Minibinder substitutions against a Paenibacillus S-layer homology domain-containing protein

The binder covers a varied surface on its target, an S-layer homology domain-containing protein from Paenibacillus: a hydrophobic patch formed largely by helices, a loop carrying a tryptophan, and a second loop with glycine and threonine residues. All structures and binding effects described here are model predictions, and experiments might show something different.

Target sequence: MLVRAFDLRDDGTPLNWNDVKETDWHYTVIAAAKQAGLVQGTGKDRFEPNRPITRQEMAVMAAKALGAFTSTPAAANAESVLVRFKDREAIASYAAKAVAMLAQAGIVKGTGSGLFYPKGEGNRAQAAVIDWNIVQKKE

Starting binder: MIEEILRKAVEKELKKYGAELKYFKLTKEKDFIIVELIFERDGKTTKIEKQLPNKGIKNPLEEHKKQILQMVEVALF

A model of the two together, with the target as the first chain:
Amino acid sequence: MLVRAFDLRDDGTPLNWNDVKETDWHYTVIAAAKQAGLVQGTGKDRFEPNRPITRQEMAVMAAKALGAFTSTPAAANAESVLVRFKDREAIASYAAKAVAMLAQAGIVKGTGSGLFYPKGEGNRAQAAVIDWNIVQKKE
Amino acid sequence: MIEEILRKAVEKELKKYGAELKYFKLTKEKDFIIVELIFERDGKTTKIEKQLPNKGIKNPLEEHKKQILQMVEVALF
């Protein structure tokens, strides 16, 4: 049937999240990430794409995605890897291993002046796109 | 004028991460805009090219600025 051939979602999976709009820059990636099991909703047909999260929280999500979907190793010594960041003492203990893993893998570089900005603001949509890009690049 | 506003916003964000904007172009079409930008960071060049809706959008300048900066921040992660 030609109607299904024109479905913008190649796998035919409906996006059940009513707060993710087809006009958003992240729509197709979030749909693909959902199909791949990379992201979850927050309950009752919602994803909350605009909910703020911090860069260190985004790092935790990205490290979890890498561990689940690739063979990227954890950092053997998170402290030694984190020395590259001048603001490493602002990195919360819950995020330290994740930031170290991503930095060792060359995924997170920080600023030109050596800052990670652990409390820098992003949102859940950006985190989903980061996770998708990282996993796709590792193949 | 709109292009320069968006270019300056992108330059400000890139500078925070030690990156330099090398190219920025905005093409306006009937129902969408095409954003093309290239930046350099630590000797590595990154290109962002995206088509964003421009029909039925409340406050299109602010919405496009938000979306472009979100994409830049993802690339700088």

At the start, binder K16 and Y17 in helix 1 rest on target Y117 and T111. From helix 2, binder Q67, Q70 and M71 meet target W25, while binder Q70, E73 and V74 meet target Q126. The binder's terminal F77 lies on the hydrophobic patch. Each mutant is made from the template, meaning the best design so far, and compared with it. Substitutions are always in the binder.

1. Y17F+P53E+V74A ranks lower than the starting design, which remains the template. F17 still rests on target T111, and E53 adds a hydrogen bond to target T23. The smaller A74 touches target V129 in place of I130. Lost hydrophobic bulk may outweigh the gains, which include a salt bridge from binder D42 to target K109, but the substitutions cannot be separated.

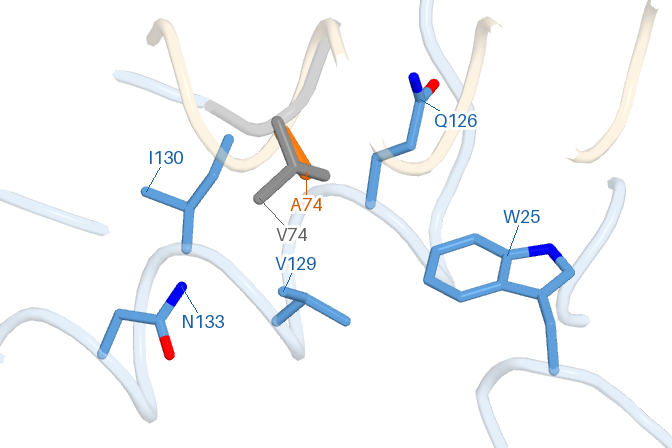
V74A near target Q126, V129 and I130, with the old side chain gray, the new one orange and target residues blue. Dashes in these pictures mark polar contacts in a single prediction; the discussion ignores those that don't recur across predictions.

2. Q70T is predicted to weaken binding greatly. The glutamine lies against target W25 and Q126, hydrogen bonding to the former through its side chain and the latter through its backbone. With threonine, the binder cannot be placed reliably. The shorter, branched side chain probably cannot reproduce the amide's bond to W25.

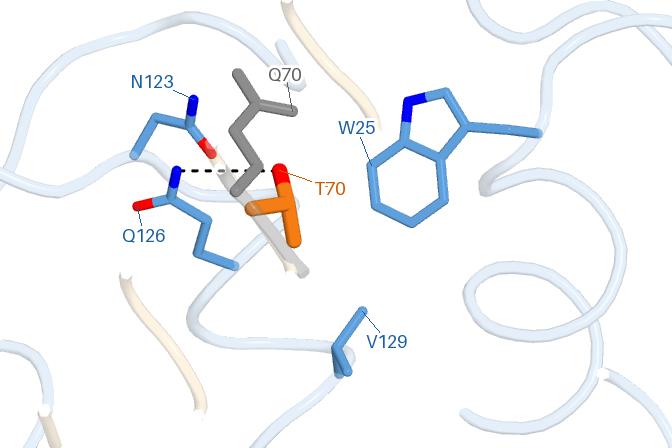
Q70T with target W25, N123, Q126 and V129.

3. Y17I ranks worse. Isoleucine retains the contact with target T111, but neighboring binder K16 comes away from target Y117. A branched aliphatic side chain may support helix 1 against this loop less well than a flat ring.

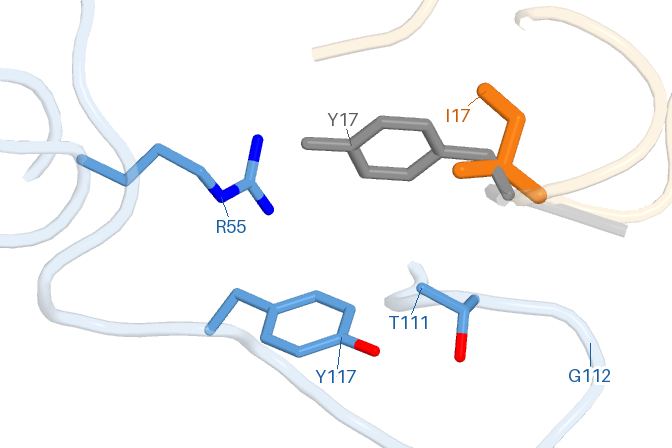
Y17I beside target R55, T111 and Y117.

4. Y17W is expected to enhance affinity and becomes the template. Where tyrosine meets only target T111, tryptophan also covers R55 and G110. Binder K16 gains contact with target T111 and a backbone-to-backbone hydrogen bond with G112. The broad indole seems to seat helix 1 more snugly, even though binder R41 now sits near the like charge of target K109.

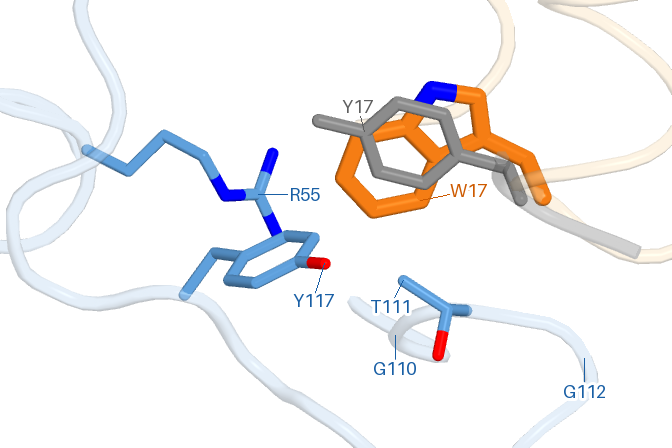
Y17W among target R55, G110, T111 and G112.

5. Q70T, now alongside W17, ranks far lower. Threonine touches target W25 and Q126 but loses the hydrogen bonds to both, and binder K50 loses its bond to the target W25 backbone. This suggests that position 70 needs glutamine's reach and polar geometry as well as contact.

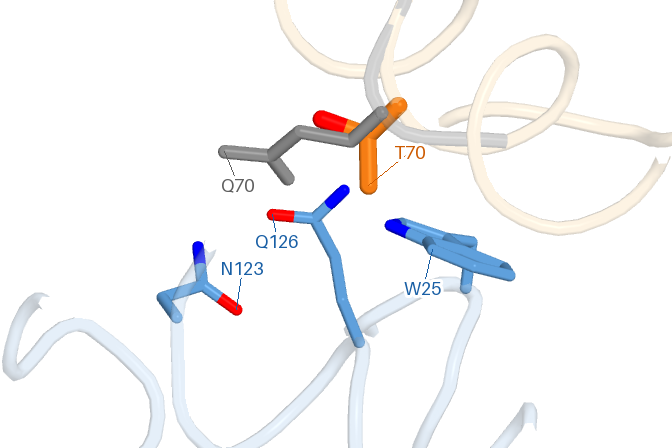
Q70T next to target W25, N123 and Q126.

6. The K16F+R41K+P53Y mutant is expected to be a stronger binder, and all three substitutions carry forward. F16 preserves the contacts with target T111, G112 and Y117, offering a ring that may suit the tyrosine better. In strand 2, K41 hydrogen bonds to the target G110 backbone, whereas arginine presses against positively charged target K109. Y53, like proline, rests on target T23. The salt bridge from binder D42 to target K109 disappears. Better packing and less repulsion are both plausible, but no single substitution can be credited.

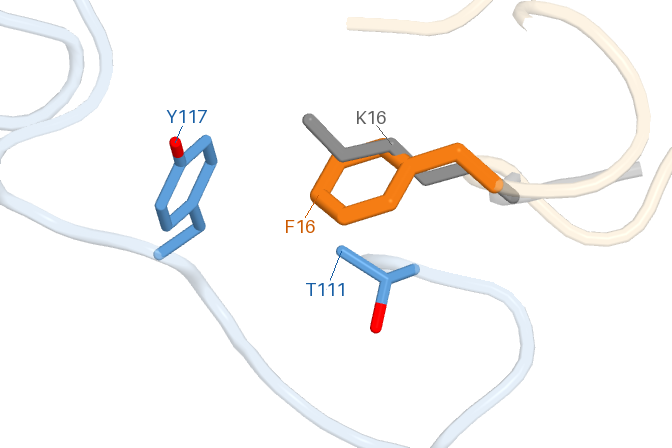
K16F with target T111 and Y117.

7. Q51K+Q67N+E73Q ranks higher and takes over as the template. Position 51 in strand 3 has no lasting target contact before or after. In helix 2, N67 stays against target W25, and Q73 keeps the hydrogen bond to target Q126. The binder becomes more positive, but the contacts do not explain the improvement.

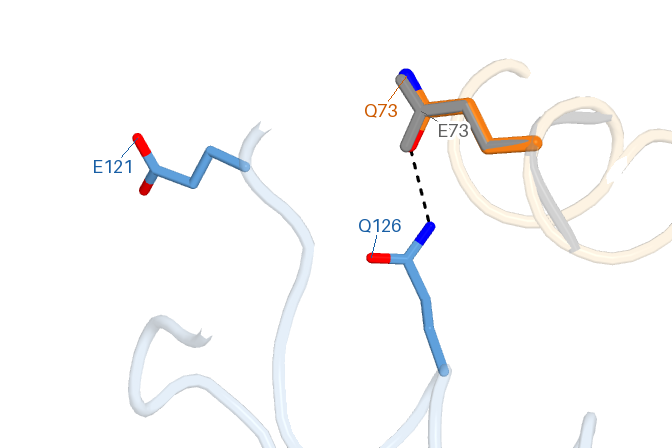
E73Q near target E121 and Q126.

8. K47R leaves the ranking about the same and is not kept. Neither side chain engages the target steadily from this strand 3 position, and the charge is conserved.

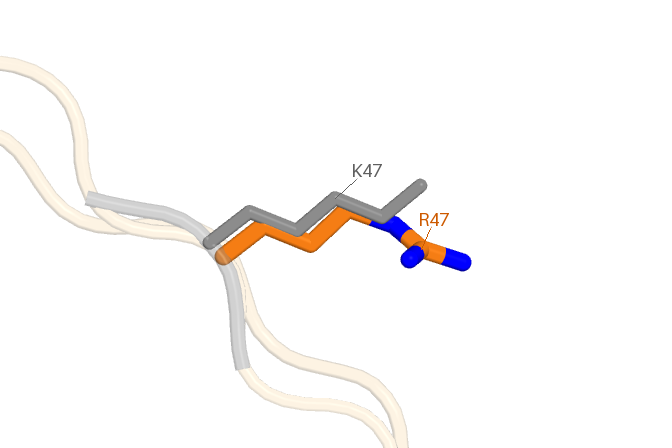
K47R, with no target residue near enough to draw.

9. K50V+L52Y+Y53N is expected to reduce affinity. In the template, K50 lies along target W25 and hydrogen bonds to its backbone, L52 grazes the same residue, and Y53 meets target T23. None of the replacements holds a stable contact, so strand 3 appears to lose its grip on this loop. Valine's inability to form a side-chain hydrogen bond may contribute.

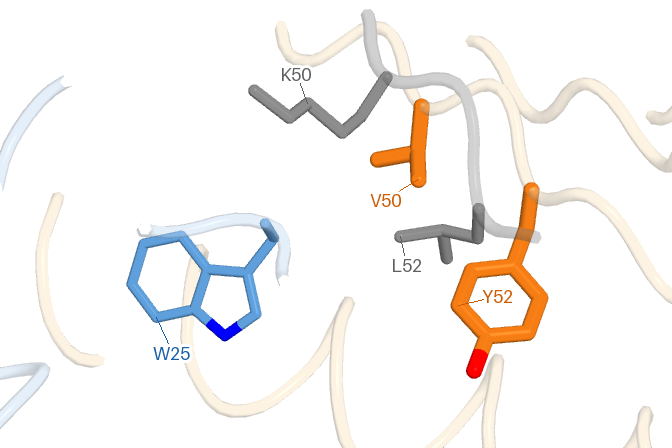
K50V+L52Y beside target W25.

10. Y53N alone ranks about level with the template, which keeps its tyrosine. Asparagine also contacts target T23, so a ring seems unnecessary here. The previous mutant's decline therefore probably involves K50V, L52Y or the combination of substitutions.

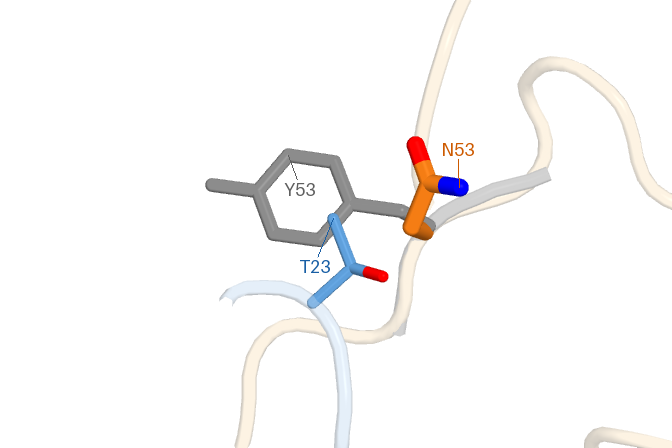
Y53N with target T23.

11. With M71I, predicted binding is essentially unchanged, and methionine stays. Isoleucine maintains hydrophobic contact with target W25. Binder K50 and F77 stop packing against target W25 and R55, respectively, at little apparent cost.

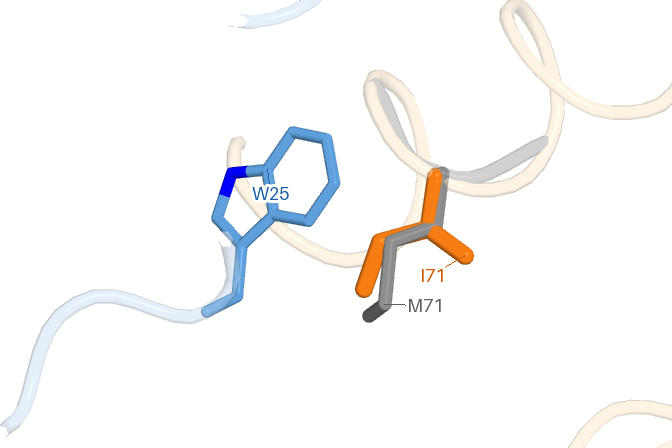
M71I next to target W25.

12. K50I+M71Y+F77I ranks far worse. I50 gives up lysine's hold on target W25, though Y71 still touches that residue. F77 spans target R55, M58, A59, L102, V108 and I130, whereas I77 retains only the I130 contact and the backbone hydrogen bond to R55. Uncovering the hydrophobic patch is a likely cost, but its share of the drop is unknown.

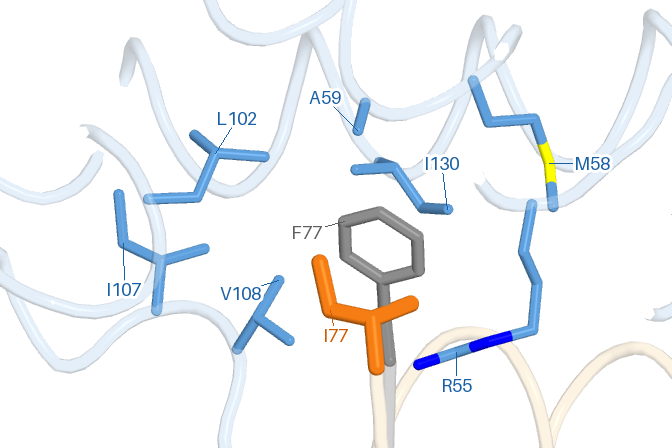
F77I among target R55, M58, A59, L102, V108 and I130.

13. The G18P+K50R+F77W mutant is expected to be a much weaker binder. W77 covers the hydrophobic patch and reaches target A62, but loses both packing and hydrogen bonding with target R55. R50 touches target W25 without bonding to its backbone. Beside P18, in the loop after helix 1, the backbone bond to target G112 shifts from binder F16 to W17, which leaves target R55 and G110. Proline's rigidity or tryptophan's bulk could be displacing the binder.

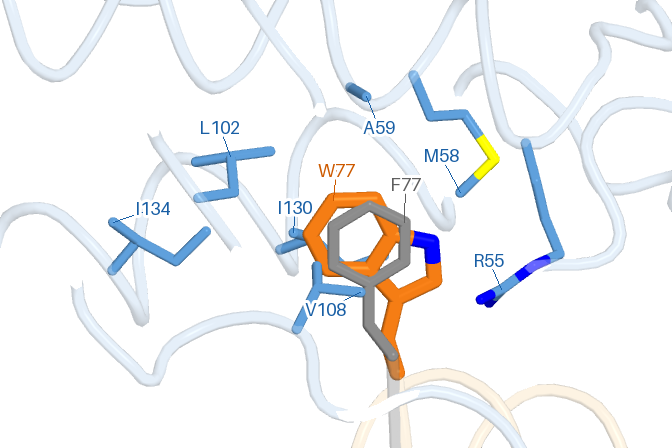
F77W with target R55, M58, A59, L102, V108 and I130.

14. M71T is predicted to weaken binding sharply. Threonine only brushes target W25, where methionine packs against it. Binder K50 also loses its hydrogen bond and packing there, and binder Y53 parts from target T23. Since the similarly branched isoleucine is tolerated, threonine's smaller size and polarity are the likely problem.

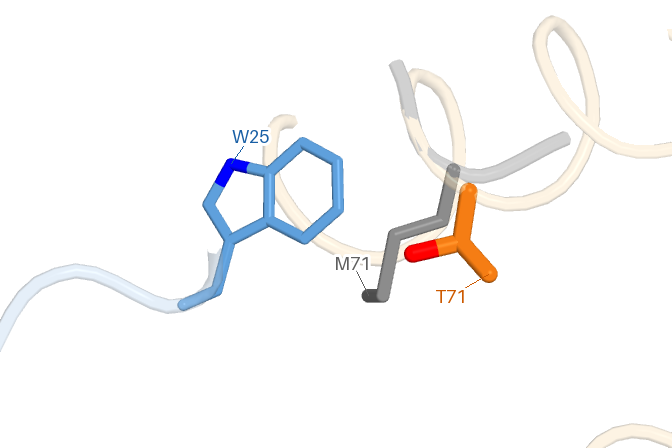
M71T beside target W25.

15. Y53L+N67M+V74W ranks much lower. The original residues contact target T23, W25 and the Q126/V129/I130 helix, respectively, but the mutant has no dependable bound arrangement. Tryptophan may be too large for valine's place against that helix, although the other substitutions could contribute.

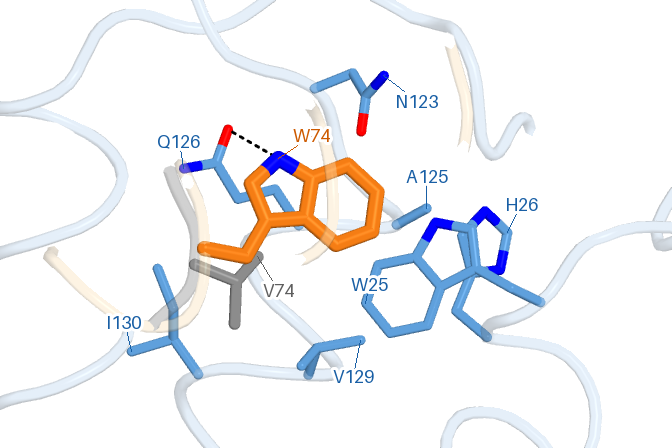
V74W near target W25, Q126, V129 and I130.

16. F16M+M71Q+F77E is expected to reduce affinity greatly. The binder's position becomes too uncertain to assign new contacts. The substitutions remove a ring beside target Y117, put a polar amide where methionine meets target W25, and bring a charge to the hydrophobic patch. Burying glutamate would probably be costly, but its effect is not isolated.

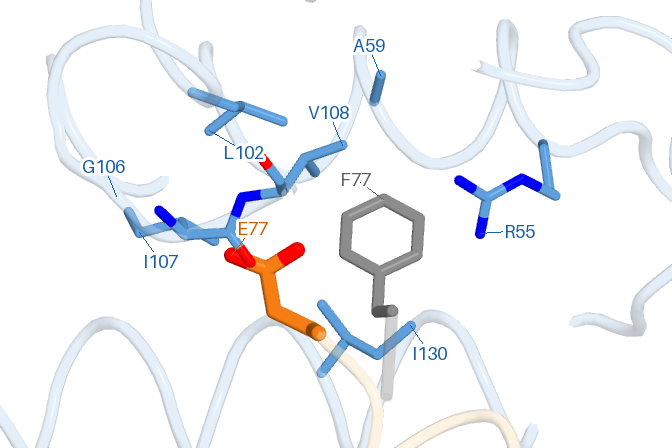
F77E, laid onto the template's pose, with target R55, A59, L102, V108 and I130.

The best design overall is mutant 7, which ranks far better than the start and has a confidently predicted interface. It carries K16F+Y17W+R41K+Q51K+P53Y+Q67N+E73Q.

Final binder: MIEEILRKAVEKELKFWGAELKYFKLTKEKDFIIVELIFEKDGKTTKIEKKLYNKGIKNPLEEHKKNILQMVQVALF

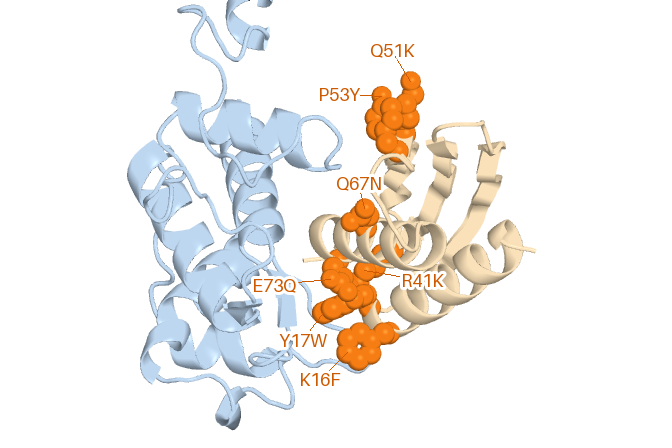
The whole final complex, with the target pale blue, the binder pale orange and side chains that differ from the start as orange spheres.

The predictions favor a binder that holds both target loops and the hydrophobic patch together. At target W25 and Q126, they favor glutamine at binder position 70 and a sizeable hydrophobic residue, methionine or isoleucine, at 71. Across target R55, G110 and T111, they favor the broad ring of tryptophan at binder position 17. Single substitutions support each of these preferences.

Combined substitutions suggest, less firmly, phenylalanine at binder position 77 for the patch, valine at 74, an aromatic ring at 16, and lysines at 41 and 50 to hydrogen bond with the target backbone. Binder position 47 accepts lysine or arginine, and 53 accepts tyrosine or asparagine.

The clearest choices to avoid are threonine at 70 or 71 and isoleucine at 17. Mutants that resize V74, or replace K50 or F77, also rank worse, though always with other substitutions present.